Student: The target is a type I restriction modification DNA specificity domain-containing protein from bacteria.

Target sequence: MQKLRFNKYKEGYRKLKLQDLLINHSVKNKNLQVLLVESISNKHGFIKQEEQFEDRVIASKDLTNYTVIDDCTFAYNPSRLNVGSIAYKERGKERSVVSPLYVCFKTNEKLEDSYLWYWFQTSQFNRQRELFTEGGVRDSLSFTNLKELQILLPINKEQIKIGSSIEILF

Starting binder: MLSKEEIVDLLVEAGKALKKGDKKAAKKATKKAKKAIKEIKGADAYDESKVSDIIGHNLFLPEYDSGEADPSDAKEVLDQILNA

Predicted complex (target, then binder):
Amino acid sequence: MQKLRFNKYKEGYRKLKLQDLLINHSVKNKNLQVLLVESISNKHGFIKQEEQFEDRVIASKDLTNYTVIDDCTFAYNPSRLNVGSIAYKERGKERSVVSPLYVCFKTNEKLEDSYLWYWFQTSQFNRQRELFTEGGVRDSLSFTNLKELQILLPINKEQIKIGSSIEILF
Amino acid sequence: MLSKEEIVDLLVEAGKALKKGDKKAAKKATKKAKKAIKEIKGADAYDESKVSDIIGHNLFLPEYDSGEADPSDAKEVLDQILNA
Repeated sequence: MQKLRFNKYKEGYRKLKLQDLLINHSVKNKNLQVLLVESISNKHGFIKQEEQFEDRVIASKDLTNYTVIDDCTFAYNPSRLNVGSIAYKERGKERSVVSPLYVCFKTNEKLEDSYLWYWFQTSQFNRQRELFTEGGVRDSLSFTNLKELQILLPINKEQIKIGSSIEILF
Repeated sequence: MLSKEEIVDLLVEAGKALKKGDKKAAKKATKKAKKAIKEIKGADAYDESKVSDIIGHNLFLPEYDSGEADPSDAKEVLDQILNA
């Protein structure tokens, strides 16, 4: 199935680095206007911190350095991306803040969010991630290294078609 | 002043207490670990929010998603904190 779909749309694919497609997102909560605190679950994406961390020792009390998460924002834990610690804030969802531990970014007009979400689940991504995470104390993928990864990118119309097909399979 | 091994033991103790639902024991062990980390790093280099976030999101959060805490994860988390 995937081989056949890939062959069907092989023409017009370009190999690009993520550095040409991703936009760093580092808007801080300096005025404390956002009070919903979220974390990233391996299985559930963004989750409210109170649901998971109430009465635990891991909640930060100072939210001024937390990153504001708004529409169409990706966030990941660079130390846990290998186990699926990545989330996406869908359009229209309530704004939140996340720990500065998380890397946050958006896409530009060349890359559809649904295609990127699909791409993170592919062997193309995982093979490249593994090359950057050999050795050391814990596997980690910084934003600097993430930007060096290469993605096979069709025209936007085909990106939407491929991304929508993955959502149907859920 | 506690050794790195003693701090790892406290972090493992805190994780086990969380798995059992003993929030008071977990808070106590974590507070001791943070105090010892502050003594090693020094007051100027110690960032309470960063240390708390690393412990929570890189050690304790796996217990919610996977149901297991690994003592080797506590060592790696301590190394991350001390090198930060």

Tutor: Every structure and outcome we discuss is a model's prediction, not a laboratory measurement.

Student: What happens with Ser49Gln, Ser52Asp and Gly56Phe in the binder?

Tutor: The predicted effect is positive, and this mutant becomes the parent, the best design so far. All three changes lie in helix 3. Gly56 only grazes target Ile58, whereas Phe56 rests against target Gln49 and Phe53. Binder position 49 trades a hydrogen bond to target Ser60 for one to the backbone of target Asp62, while position 52 stays peripheral. The new ring plausibly covers exposed surface, but the pose also shifts, and no single change can take the credit.

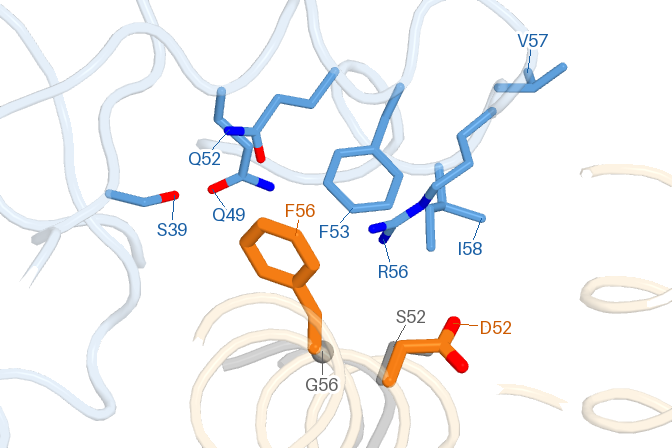
Gly56Phe and Ser52Asp near target Gln49, Phe53 and Ile58, with old side chains gray, new ones orange and target residues blue. Dashes in these pictures mark polar contacts in a single prediction; only those that persist from model to model count as bonds in the text.

Student: What about Phe56Lys, Pro62Gly and Ser66Thr?

Tutor: That mutant scores far below the parent. It removes the ring lying against target Gln49 and Phe53 and the proline against target Arg80; binder Ser66 merely brushes target Lys43. Losing two packing groups may explain the drop, but the mutant cannot be placed reliably, so its contacts are unknown.

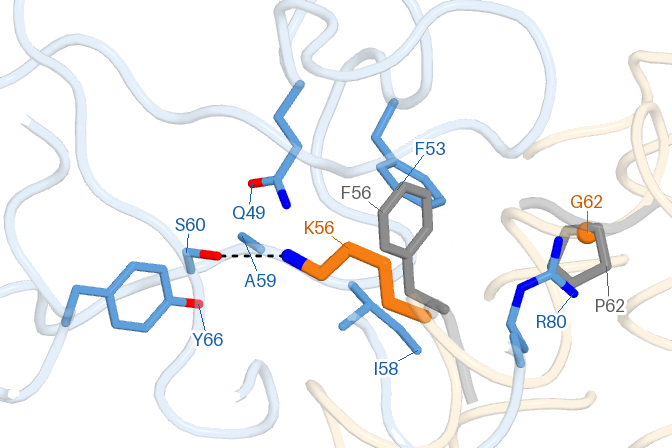
Phe56Lys and Pro62Gly, with target Gln49, Phe53 and Arg80.

Student: And Lys27Asn with Asp65Glu?

Tutor: It scores above the parent, and both changes are kept. In helix 2, Lys27 leans on target Asp55, while Asn27 has no stable partner here. In helix 3, Glu65 keeps the aspartate's hydrogen bonds to target Ser41 and the Asn42 backbone, though a backbone bond to target Lys43 drops out. The longer acid may reach this loop more comfortably, but the contacts do not clearly explain the gain.

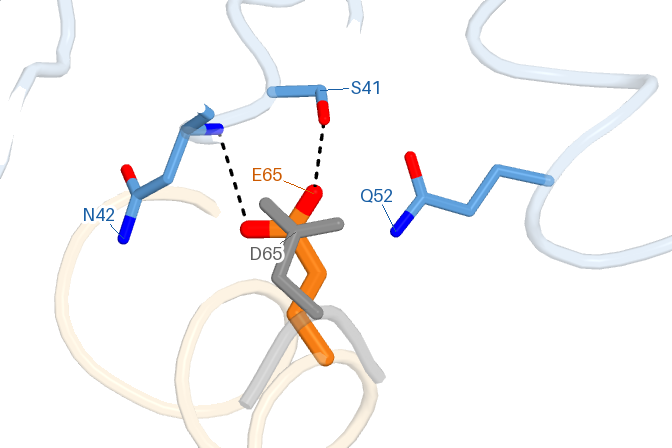
Asp65Glu beside target Ser41 and Asn42.

Student: How do Gln49Met, Phe60Tyr and Leu61Phe fare?

Tutor: Their predicted effect is negative, so the parent stays. Tyr60 now packs against target Ile58, and Phe61 against target Ser39 and Ile47, where the old side chains make only light contact with the target. Binder Asn27, Thr30 and Lys50 gain contacts too. Met49, however, loses the hydrogen bond to the backbone of target Asp62. That loss, or crowding by larger side chains, may outweigh the added packing.

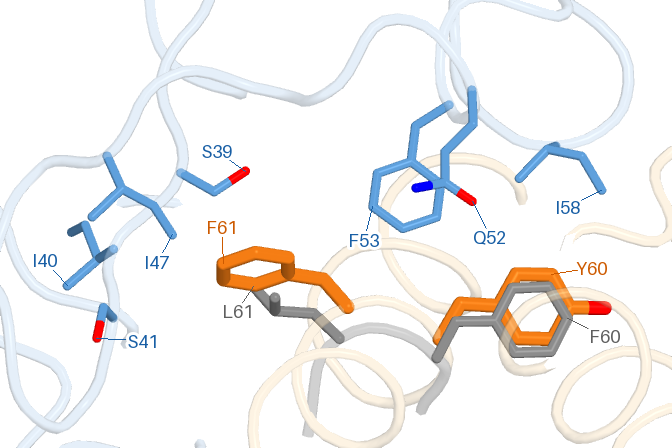
Leu61Phe and Phe60Tyr, with target Ser39, Ile47 and Ile58.

Student: What do Ile54Tyr, Leu61Gln and Pro62Gln do?

Tutor: The mutant scores about level with the parent and is not kept. Tyr54 lies against target Leu101, as isoleucine does. Gln61 hydrogen-bonds to target Ser39 and the Ile40 backbone, and Gln62 both packs against and hydrogen-bonds to target Arg80. Meanwhile, binder Asp53 loses its packing with target Leu101. Polar groups must shed water to pair at an interface, which may be why the new bonds bring no net benefit.

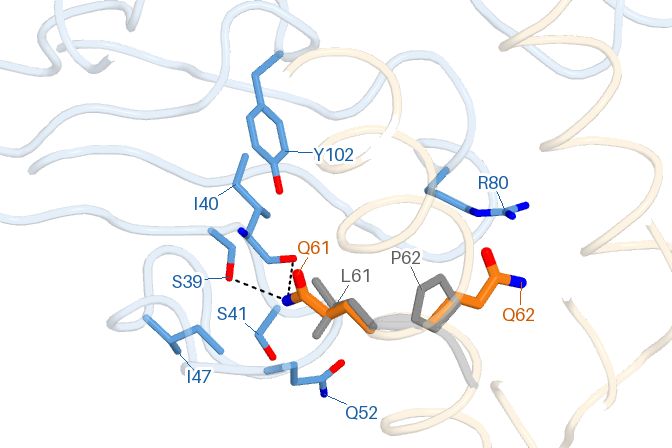
Leu61Gln and Pro62Gln near target Ser39, Ile40 and Arg80.

Student: What about Asp53Lys alone?

Tutor: The predicted effect is strongly negative. In the parent, Asp53 in helix 3 hydrogen-bonds to target Tyr66 and Ser99 and rests against Leu101. With lysine, no dependable arrangement of the complex emerges. A compact carboxylate is well suited to accepting bonds from hydroxyl groups, and a long, positively charged donor probably cannot fill that role.

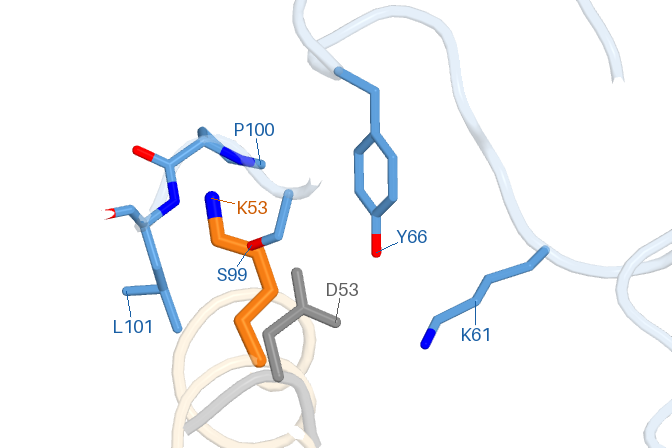
Asp53Lys laid onto the parent's pose, with target Tyr66, Ser99 and Leu101.

Student: And Asn27Lys, Phe56Tyr and Leu61Val together?

Tutor: This mutant scores below the parent. Lys27 settles against target Arg56 and Val57. Tyr56 keeps the ring's contacts with target Gln49 and Phe53 and adds a hydrogen bond to the Glu50 backbone. Val61, like leucine, only skims the surface around target Ser39 and Ile40. These contacts do not explain the decline. Valine suits a helix less well than leucine, but its part is not isolated.

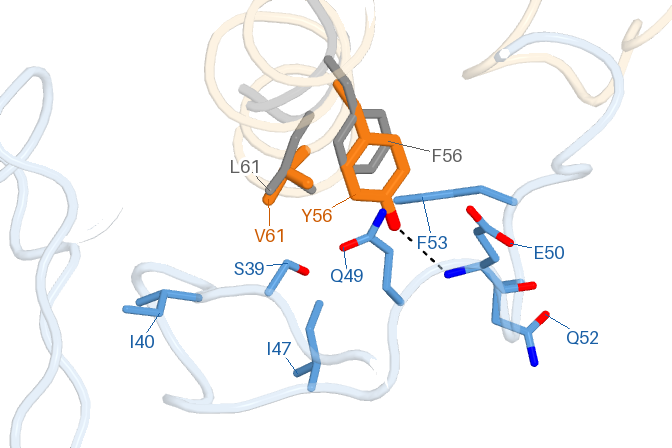
Phe56Tyr and Leu61Val, with target Ser39, Gln49, Glu50 and Phe53.

Student: How does Glu76Tyr fare?

Tutor: It scores above the parent and is carried forward. Glu76, in helix 4, forms a salt bridge with target Arg138 in the starting design but has no lasting contact in the parent. Tyr76 hydrogen-bonds to target Ser79 and packs against both Ser79 and Arg138, while binder Asp73 gains a salt bridge to that arginine. Tyrosine seems to suit this spot by offering the arginine a flat ring and the serine a polar partner.

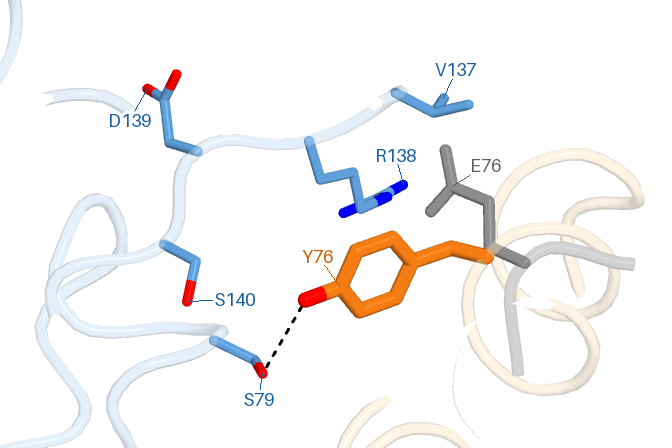
Glu76Tyr beside target Ser79 and Arg138.

Student: What does Lys23Gln do?

Tutor: The predicted effect is neutral, and the parent stays. Lys23, in helix 2, brushes target Glu54 and Val57, and glutamine is similarly loose near target Arg56. Binder His57 loses its packing with target Leu101 at no evident cost. Position 23 appears too peripheral for this change to matter.

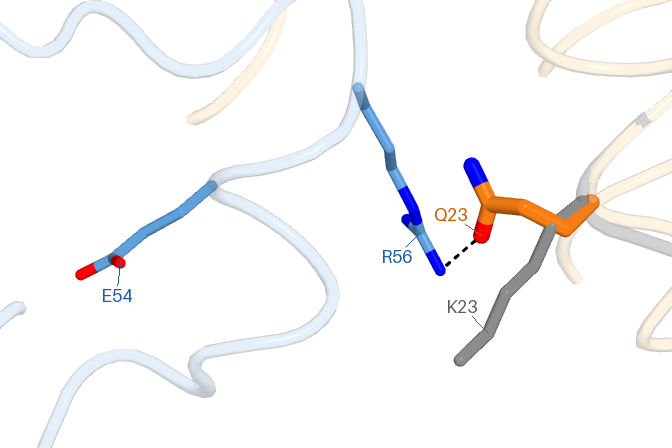
Lys23Gln near target Glu54 and Arg56.

Student: And Glu65Trp?

Tutor: It scores far below the parent. Glu65 hydrogen-bonds to target Ser41, whereas tryptophan finds no consistent partner. Binder Glu63 instead engages target Ser41 and Asn42, while binder Pro62 and Tyr64 lose their packing with target Arg80 and Phe53, respectively. This suggests that the loop prefers an acid to a bulky ring, and that supplying another acid pulls helix 3 out of place.

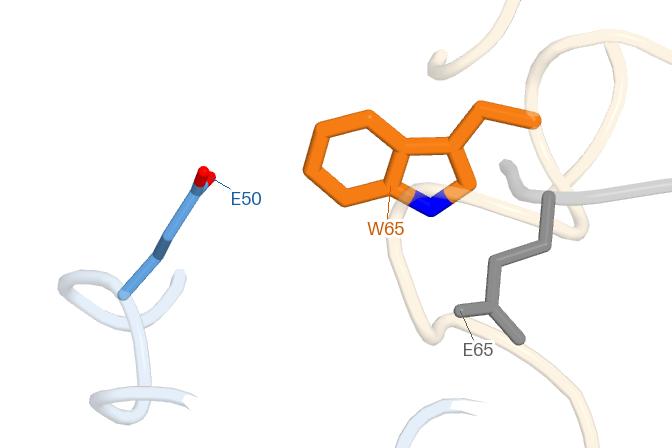
Glu65Trp with target Glu50, the old binder laid onto the new pose.

Student: What happens with Asp73Thr?

Tutor: The predicted effect is positive, so Thr73 joins the parent. This helix 4 change gives up the salt bridge to target Arg138, which threonine only grazes. Elsewhere, Glu68 in a binder loop gains a salt bridge to target Arg80. That pairing may be the more useful one, which would make the benefit indirect.

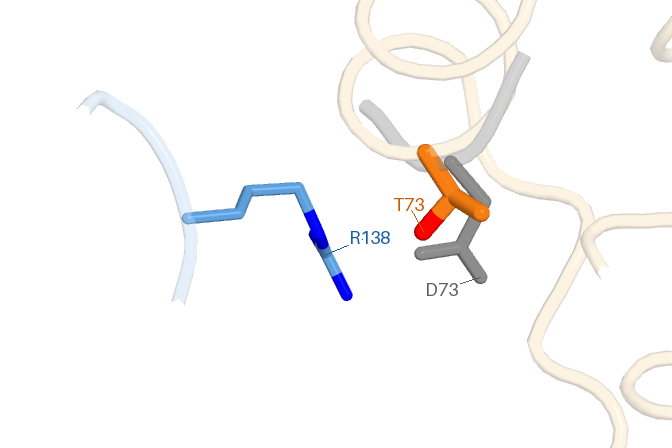
Asp73Thr beside target Arg138.

Student: What about Leu61Ile, Pro62Gly and Tyr64Lys?

Tutor: Together they score below the parent. Ile61 remains in light contact with the target, and Gly62 hardly reaches target Arg80. Tyr64's packing against target Gln52 and Phe53 gives way to a hydrogen bond from lysine to the Gln52 backbone. Binder Glu65 also loses its backbone bond to target Lys43, which is present again in the parent. New contacts elsewhere, including binder Phe60 against target Phe53, apparently do not compensate.

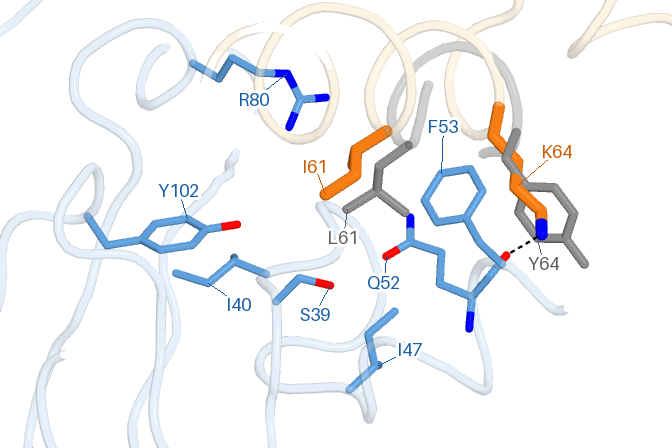
Leu61Ile and Tyr64Lys, with target Ser39, Gln52 and Phe53.

Student: And Leu61Ile by itself?

Tutor: Its predicted effect is negative. Both isomers touch target Ser39 and Ile40 lightly, but isoleucine exchanges glancing contacts with target Ile47, Gln52 and Phe53 for one with Tyr102. The backbone bond from binder Glu65 to target Lys43 disappears again. Branching close to the backbone may disturb how helix 3 sits, which would also fit the mutant containing Val61.

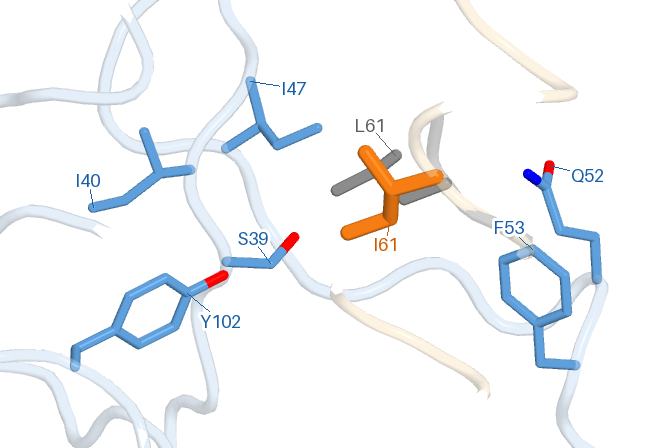
Leu61Ile among target Ser39, Ile40, Ile47 and Tyr102.

Student: How do Leu18Val, Ala26Met and Pro62Gly fare?

Tutor: This mutant scores about the same as the parent and is set aside. In helix 1, Val18 preserves leucine's packing against target Phe53. In helix 2, Met26 just reaches target Arg56, where alanine has no regular contact. Gly62 again loosens the contact with target Arg80. Binder Lys23 and His57 gain hydrogen bonds to the target's Asp55 backbone and Asn77, respectively, while binder Asn27 stops packing against target Val57. Gains and losses may cancel.

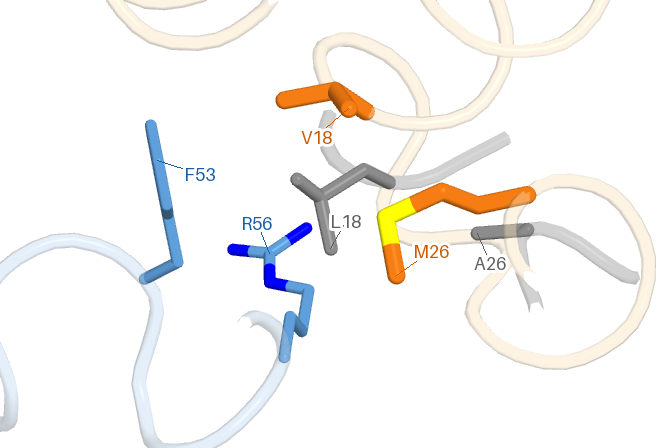
Leu18Val and Ala26Met near target Phe53 and Arg56.

Student: What does Pro62Gly do alone?

Tutor: The predicted effect is strongly negative. Glycine keeps little of proline's contact with target Arg80, and the disturbance spreads. Binder Phe56 and Tyr64 stop packing against target Phe53, which meets binder Ala26 and Asn27 instead, and Glu65 loses its backbone bond to target Lys43. Proline may help hold the local shape, but this depends on context: the mutant with Gln62 and the one combining Gly62 with Val18 and Met26 both hold level. The contacts leave it unclear how those companions offset glycine.

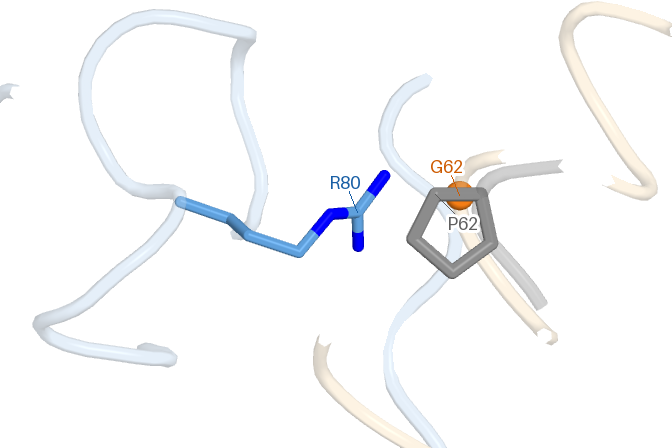
Pro62Gly beside target Arg80.

Student: And Glu65Gln?

Tutor: The mutant scores far below the parent. Glutamine keeps none of glutamate's hydrogen bonds to target Ser41, Asn42 and Lys43. As with tryptophan, binder Glu63 takes over at the loop, and binder Pro62 and Tyr64 lose their packing. Because glutamine is nearly glutamate's size, and aspartate also engages this loop, the negative charge is probably what matters.

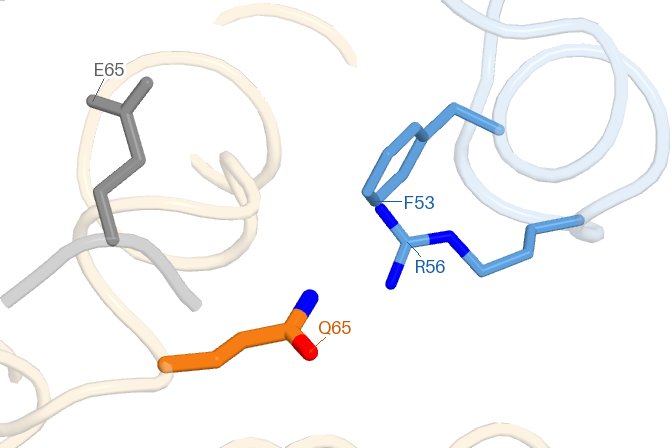
Glu65Gln with target Phe53 and Arg56, the old binder laid onto the new pose.

Student: What about Leu61Ile, Glu68Ile and Tyr76Ser?

Tutor: Their predicted effect is strongly negative. Ile68 cannot form the salt bridge to target Arg80. Ser76 loses the tyrosine's hydrogen bond and packing at target Ser79 and scarcely reaches Arg138. Ile61 only skims target Ile40, and the bond from binder Glu65 to target Lys43 is lost. Leu61Ile alone costs less, so the other changes probably add to the damage, though their shares cannot be separated.

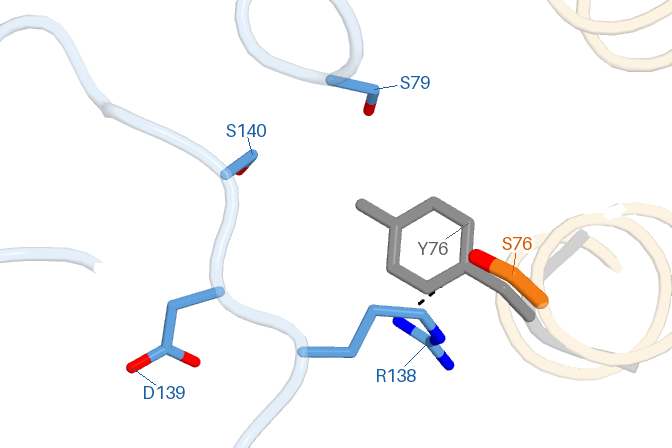
Tyr76Ser near target Ser79 and Arg138.

Student: Which design comes out best overall?

Tutor: The one carrying Lys27Asn, Ser49Gln, Ser52Asp, Gly56Phe, Asp65Glu, Asp73Thr and Glu76Tyr. It scores far above the start, and its interface is predicted with confidence.

Its sequence: MLSKEEIVDLLVEAGKALKKGDKKAANKATKKAKKAIKEIKGADAYDEQKVDDIIFHNLFLPEYESGEADPSTAKYVLDQILNA

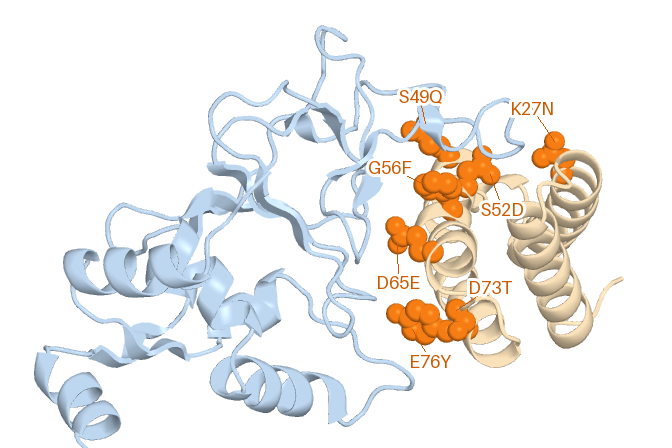
The whole final complex, with the target pale blue, the binder pale orange and side chains that differ from the start as orange spheres.

Student: So what does this target want from a binder?

Tutor: The predictions favor an interface carried by helix 3, with two acids: Asp53 for target Tyr66 and Ser99, and Glu65 for the target loop from Ser41 to Lys43. Between them, binder His57 and Asn58 hydrogen-bond to target Tyr102 and Asn77, though no mutant tests them. The favored design also has aromatic rings at positions 56 and 64 around target Phe53, and Gln49 bonding to the backbone of target Asp62, although those positions change only in combinations.

The predictions further favor leucine at binder position 61, Pro62 and Glu68 against target Arg80, Tyr76 against target Ser79 and Arg138, and threonine over aspartate at binder position 73. They argue against lysine at 53, losing the charge at 65, isoleucine at 61 and, on its own, glycine at 62. Extra contacts alone do not ensure better predicted binding, so the favored approach is to add them while keeping the acidic anchors and the packing of helix 3 in place.